The target was isochorismatase hydrolase from Actinomycetota.

Target sequence: MPLLDRNDSLLAVIDTQPGFYRGRADVDAGAFDAFVGCVAWLAGAARALDVPIVVLEEEPERYGATADAVRANLPAGTVGLPKAQFGLMGNPELRAAVERTGRRTAVLVGMETDVCVAHSAIGLRDAGYRVAVATDALFSPPGAHEHGLSRLRDCGTELLSAKGVLYDWLRTVQASIDFVKDNPDLADPPGFSL

Starting binder sequence: SEAERAEVARRLERLQAEKAKLKRSREADNLIFSLEVQAAVIQKPELSSEEERQKLIARFRKVAAEAEEVLAELRREQQQ

Folding the sequences together gives this model.
Amino acid sequence: MPLLDRNDSLLAVIDTQPGFYRGRADVDAGAFDAFVGCVAWLAGAARALDVPIVVLEEEPERYGATADAVRANLPAGTVGLPKAQFGLMGNPELRAAVERTGRRTAVLVGMETDVCVAHSAIGLRDAGYRVAVATDALFSPPGAHEHGLSRLRDCGTELLSAKGVLYDWLRTVQASIDFVKDNPDLADPPGFSL
Amino acid sequence: SEAERAEVARRLERLQAEKAKLKRSREADNLIFSLEVQAAVIQKPELSSEEERQKLIARFRKVAAEAEEVLAELRREQQQ
């Protein structure tokens, strides 16, 4: 199984919407904030490395937009794409967006691990994509998250960390030094060291 | 309707042509990428319900207006 290739990868940011959990007692706010920070960091890394980013939002009229921290790290002109389906391949606009990137490796981040992320991974694999996730950039309530990771592994999705994704893309020590030098705002990722 | 599909096609063509005359802009490129995706779905009525297609046309018009504003600003910047 080869390393992830930054020239063949796209990043899909899935339903990273704080509005899903407004008022939910079973969601730890600290854990959710850490998850959002990790998604934002990897989105910034993808921007810096010219990896195309597709942003998905489930019914944003109901649940609101992608988290502000994530949006702040997206390339200018990035448009959040709405869906009512759980999996992105069930939506013709999202299928077309992924196809038009010209990439055959999809790196998924966002939520929920066991629903929209899992459904999107299965749909993309059925369509012949290589699929990976950054598990520290995935979220579901406890229990559901672990079930989602188990299903992702069973369906042939590759499970990495956000750090693991970046280092696959960078490949060399010199590239990692240059990345930190060229992108000081990304030098201190939340929850782990480069 | 066919009239709506024709509107979408003409507006996208104008935006693509104007972008080609101006200095490269990542923001303009990304907005027009989104319009190209939306137009591709709009042009194939079998891909969505009429309700879904009407929502997509409305979103196309909103994103197209944004792209037009970005290109107008680029044109003003190039006309020193």

All structures, and all judgments of whether binding rose, fell or held steady, were computed rather than measured.

## Variant 1: Glu36 to Gln

The replacement of Glu36 with Gln, in the binder's second helix, ranked worse than the starting design, which remained the reference for comparison. Glu36 had rested against the target's Arg100 and formed a salt bridge with it, whereas the variant could not be placed reliably on the target. Glutamine has nearly the same shape but no charge, so the missing attraction was the likely cause.

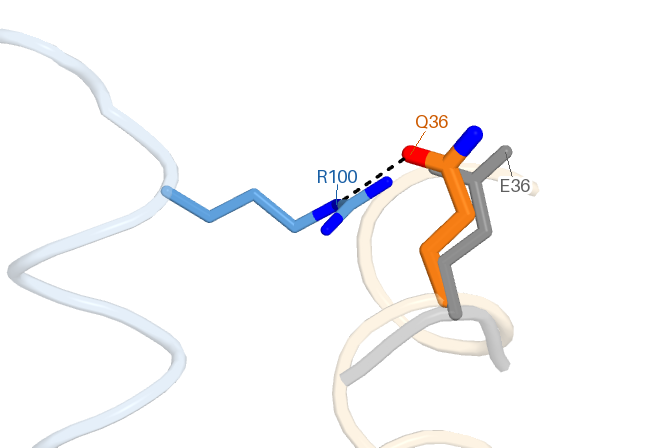
Glu36 to Gln beside target Arg100, with the old side chain in gray, the new one in orange and the target in blue. In every panel, a dashed line is a polar contact in that particular model; the text goes by what most predictions agree on, which may be fewer bonds.

## Variant 2: Arg59 to Val

Computed binding went down with Arg59 to Val, in the binder's third helix. The arginine had touched target Pro82 and made a salt bridge with target Glu93. No dependable bound structure emerged for the variant, but a short, neutral valine probably offered neither the reach nor the charge for that role.

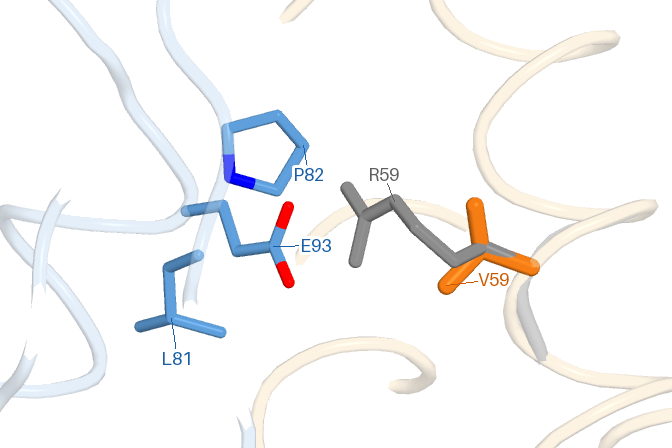
Arg59 to Val, overlaid on the reference pose near target Leu81, Pro82 and Glu93.

## Variant 3: Leu47 to Ile

Leu47 to Ile, in the loop between the binder's second and third helices, ranked far worse. The leucine had only grazed target Pro92, and with isoleucine the binder's placement became uncertain. Isoleucine branches closer to the backbone, which can matter in a loop, but the contacts did not explain so large a drop.

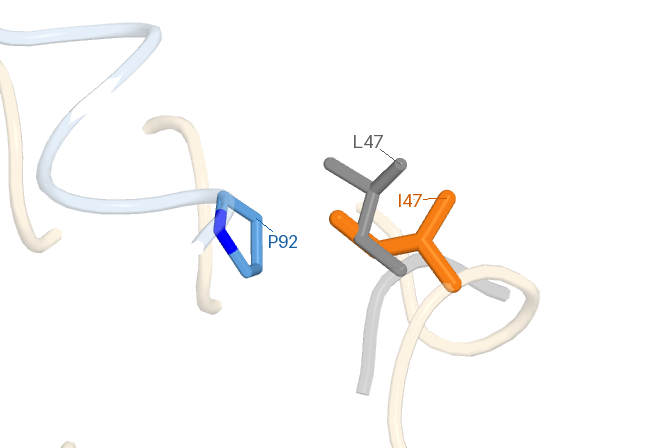
Leu47 to Ile, superimposed on the reference pose beside target Pro92.

## Variant 4: Ser48 to Ile

One step along the same loop, Ser48 to Ile was predicted to strengthen binding greatly. Serine had made no lasting contact with the target, while isoleucine settled against target Pro92. Elsewhere, binder Arg26 gained a contact with target Pro75. A proline ring offers a nonpolar surface, and covering it with a hydrophobic side chain plausibly drove the gain. This variant became the reference.

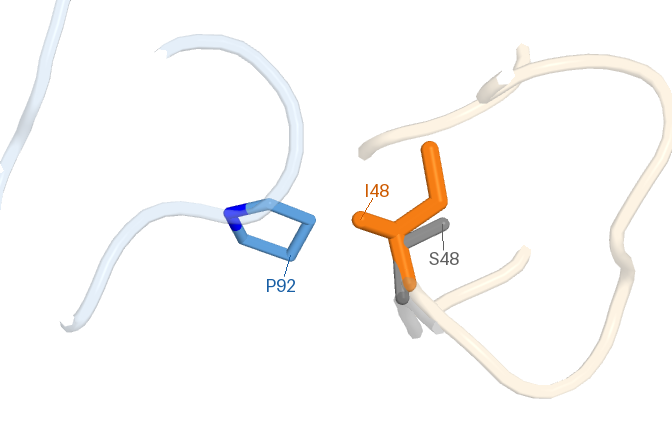
Ser48 to Ile next to target Pro92.

## Variant 5: Ser34 to Lys

With Ser34 to Lys in its second helix, the binder was much less likely to bind, by the model. Serine had sat against target Val79, and the lysine variant found no convincing way to dock. A long, charged side chain was probably a poor match for that close, hydrophobic neighbor.

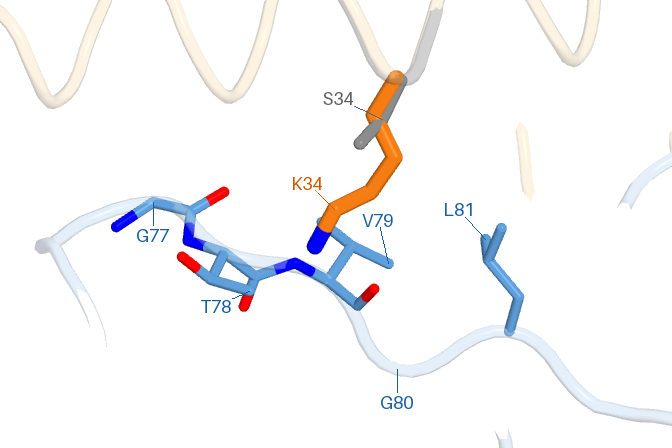
Ser34 to Lys, laid onto the reference pose along target residues Gly77 through Leu81.

## Variant 6: Leu31 to Arg

Leu31 to Arg, also in the second helix, ranked worse than the reference. Both side chains lay against Gly77 in a target loop, so the contacts alone did not account for the difference. Glycine leaves the backbone exposed, and a nonpolar leucine may have covered it at less cost than a flexible, charged arginine.

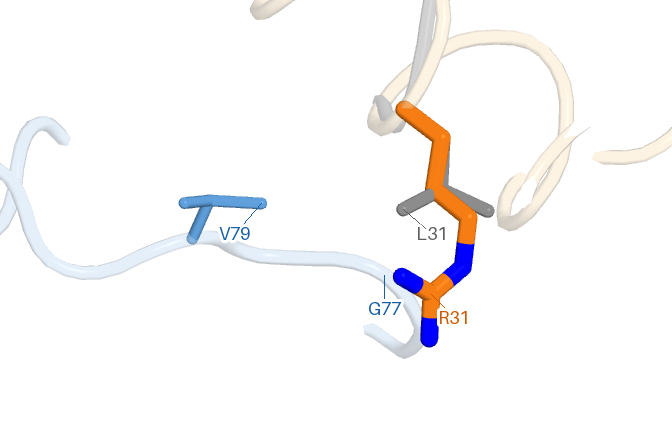
Leu31 to Arg with target Gly77 and Val79.

## Variant 7: Glu36 to Met

Computed binding fell sharply with the binder replacement Glu36 to Met. Methionine could in principle lie along target Arg100 as glutamate had, but it cannot form the salt bridge, and the modelled complex was unreliable. Nonpolar contact seemed to be no substitute for charge here.

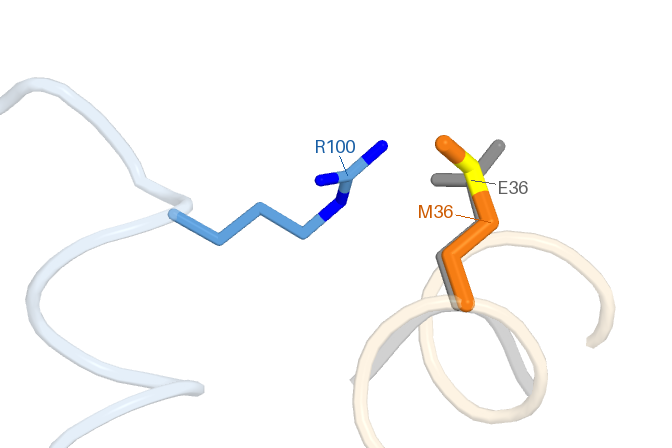
Glu36 to Met, overlaid on the reference pose beside target Arg100.

## Variant 8: Glu36 to Asn

At the same binder position, Glu36 to Asn ranked far worse. Asparagine is polar but neutral, with less reach toward target Arg100, and it left the binder without a well-defined placement. Glutamine, methionine and asparagine had all removed the negative charge and all lost ground, which pointed to the salt bridge as the important feature.

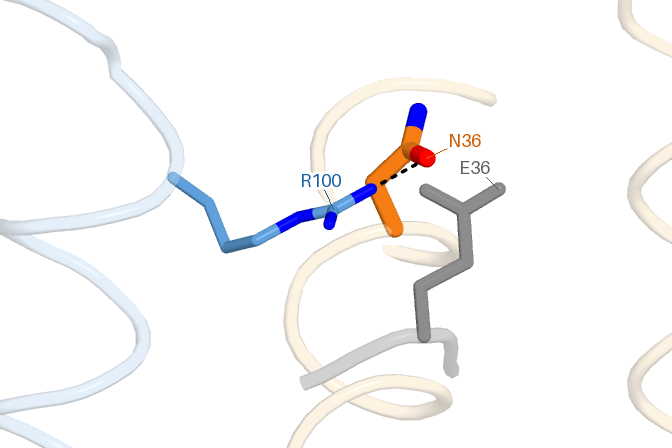
Glu36 to Asn near target Arg100.

## Variant 9: Leu56 to Phe

Leu56 to Phe, in the binder's third helix, was predicted to weaken binding severely. Leucine had just brushed target Glu93, and the variant gave no trustworthy complex. So faint a contact explained little, although the larger, rigid ring may have crowded the interface or the binder's own helices.

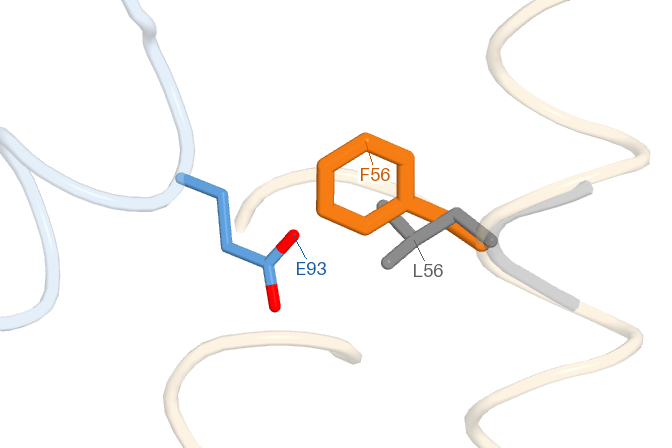
Leu56 to Phe, placed on the reference pose by target Glu93.

## Variant 10: Val63 to Ala

Further along the third helix, Val63 to Ala lowered computed binding. Valine had touched target Val79, whereas alanine kept no consistent contact with the target. Binder Ser34 also lost its contact with Val79, and binder Arg26 stopped packing against target Arg47. These scattered losses suggested that the smaller side chain altered how the binder sat.

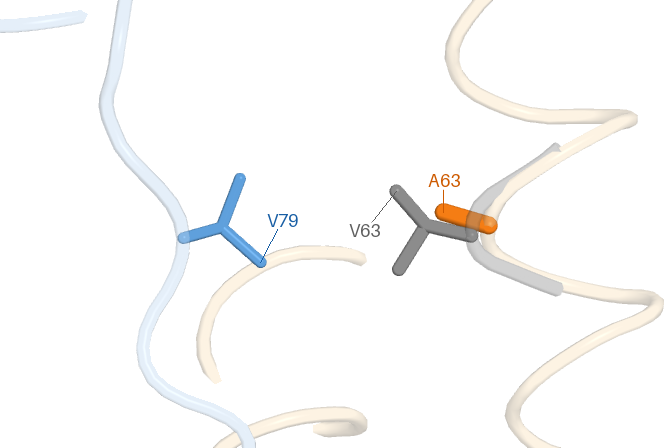
Val63 to Ala beside target Val79.

## Variant 11: Ala40 to Glu

Ala40 to Glu, in the binder's second helix, ranked better. Alanine had not engaged the target in any stable way, but glutamate reached target Arg100 and formed a salt bridge. Arginine's broad charged group can pair with more than one carboxylate, so Glu40 probably reinforced the attraction already supplied by binder Glu36. The new reference carried both Ile48 and Glu40.

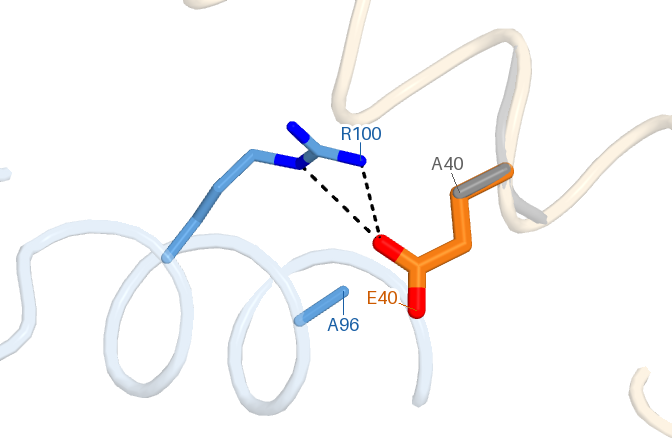
Ala40 to Glu with target Ala96 and Arg100.

## Variant 12: Arg26 to Phe

The model rated Arg26 to Phe, early in the binder's second helix, as less likely to bind. Arginine had formed a salt bridge with target Asp50, hydrogen-bonded to the backbone of target Arg47, and leaned on both Arg47 and target Pro75. Phenylalanine merely skimmed target Ala76. Its ring has no charge or hydrogen bond donor, which likely explained the decline.

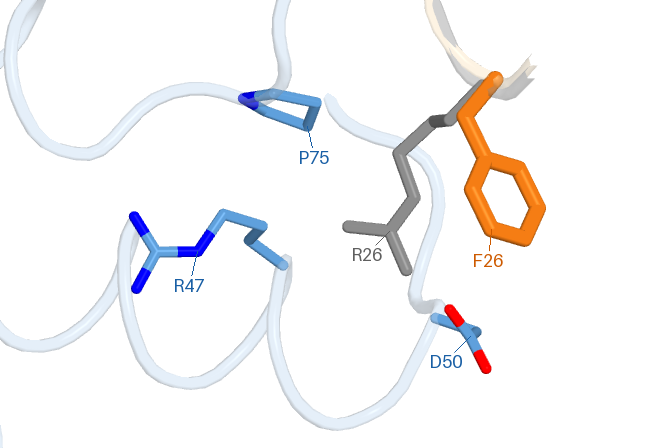
Arg26 to Phe among target Arg47, Asp50 and Pro75.

## Variant 13: Phe33 to Glu

Phe33 to Glu, midway along the second helix, was predicted to weaken binding. The ring had packed against Ala97 and Arg100 on a target helix, and glutamate exchanged that packing for a salt bridge with Arg100. With binder Glu36 and Glu40 already paired to that arginine, another acid was apparently worth less than the nonpolar surface it replaced.

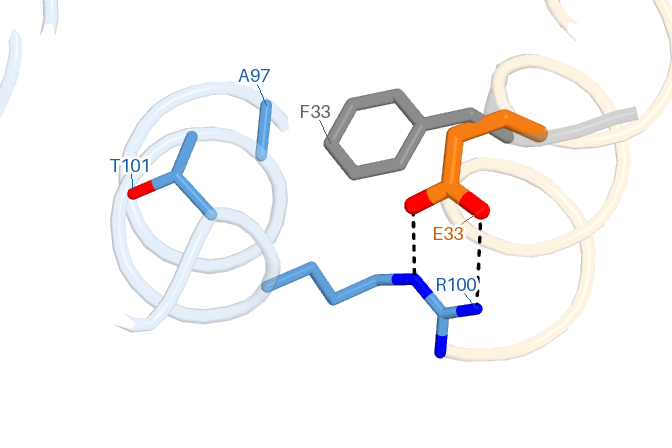
Phe33 to Glu facing target Ala97, Arg100 and Thr101.

## Variant 14: Arg5 to Val

Computed binding was essentially unchanged by Arg5 to Val, in the binder's first helix. Neither side chain made persistent contact with the target, as expected for a position away from the interface. The replacement was not carried forward.

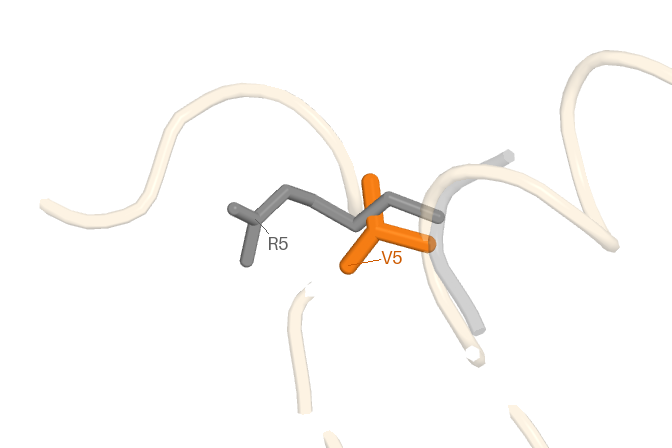
Arg5 to Val, with no target residue near enough to be drawn.

## Variant 15: Asn30 to Thr

Asn30 to Thr, in the second helix, ranked about level with the reference. Asparagine had hydrogen-bonded to the backbone of target Ala76 and touched target Gly77. Threonine gave up that bond and lay against Gly77 and neighboring Thr78.

Binder Phe33 also gained contact with target Thr101, while binder Glu40 came close to the like-charged target Glu99. Binder Ser34 and Val63 lost their packing on target Val79, as did binder Arg59 on target Pro82. The gains and losses may have cancelled out, and the reference kept Asn30.

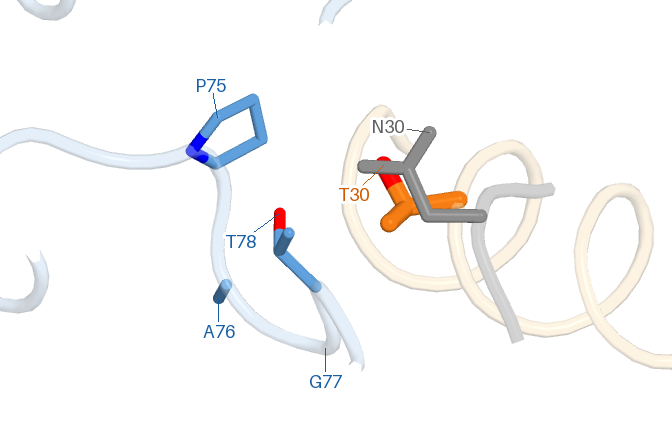
Asn30 to Thr alongside target Pro75, Ala76, Gly77 and Thr78.

## Variant 16: Leu56 to Ile

Predicted binding held roughly steady with Leu56 to Ile in the third helix. Isoleucine met target Glu93 more fully than leucine had, and binder Phe33 reached target Thr101, without a clear benefit. Set beside the phenylalanine variant, this suggested that position 56 tolerated a change in branching better than added bulk. Leu56 stayed in the reference.

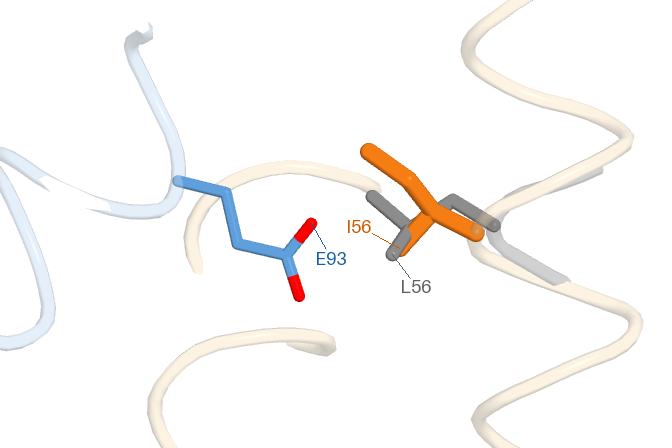
Leu56 to Ile next to target Glu93.

## Variant 17: Arg59 to Ser

The binder replacement Arg59 to Ser ranked far below the reference. It removed the side chain that had touched target Pro82 and paired with target Glu93, and the model could not settle on a bound arrangement. As with valine, a short, neutral residue seemed unable to stand in for a long, positive one.

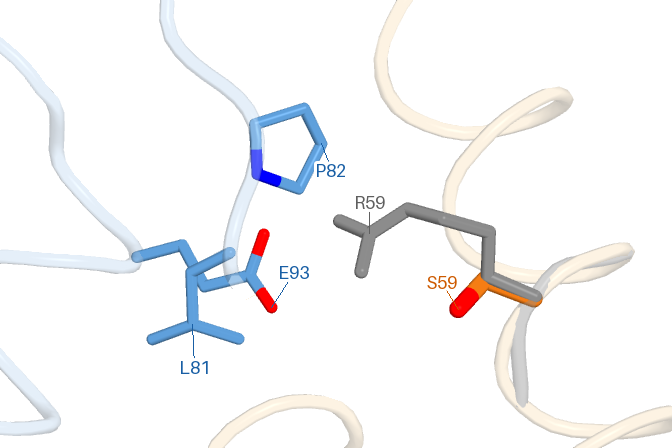
Arg59 to Ser, superimposed on the reference pose near target Leu81, Pro82 and Glu93.

## Variant 18: Ser34 to Val

Computed binding went up with Ser34 to Val in the second helix. Like serine, valine rested on target Val79. Binder Phe33 gained contact with target Thr101, while binder Val63 lost its contact with Val79. A compact, nonpolar side chain probably suited this hydrophobic neighbor better than polar serine or long, charged lysine. The replacement was kept.

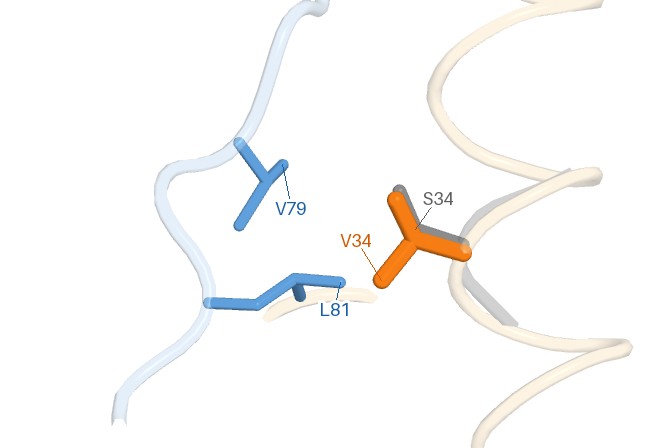
Ser34 to Val with target Val79 and Leu81.

## What the predictions favored

The best design overall combined Ser34 to Val, Ala40 to Glu and Ser48 to Ile. It ranked far better than the start, and its interface was predicted with confidence.

Final binder sequence: SEAERAEVARRLERLQAEKAKLKRSREADNLIFVLEVQAEVIQKPELISEEERQKLIARFRKVAAEAEEVLAELRREQQQ

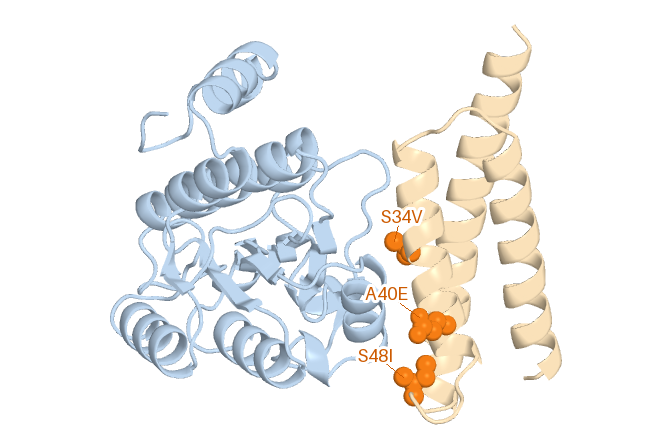
The whole final complex, with the target in pale blue, the binder in pale orange and the side chains that differ from the start as orange spheres.

The binder's second helix carried most of the modelled interface. Its Glu27, Asn30, Leu31 and Val34 followed the target loop from Ala76 to Val79, while its Phe33, Val37 and Val41 covered the target's helical surface from Pro92 to Thr101. From the binder's loop, Leu47 and Ile48 added packing on Pro92.

The predictions favored long, oppositely charged partners for the target's charges: binder Arg26 for Asp50, binder Arg59 for Glu93, and binder Glu36 and Glu40 for Arg100. Around these, they preferred nonpolar binder side chains of a fitting size, with leucine at 31 and 47, phenylalanine at 33, valine at 34 and 63, and isoleucine at 48. Threonine at 30 and isoleucine at 56 were tolerated.

By the same predictions, the things to avoid were removing the charge at 26, 36 or 59, introducing one at 31, 33 or 34, shrinking 63, placing a bulky ring at 56, and even swapping leucine for isoleucine at 47.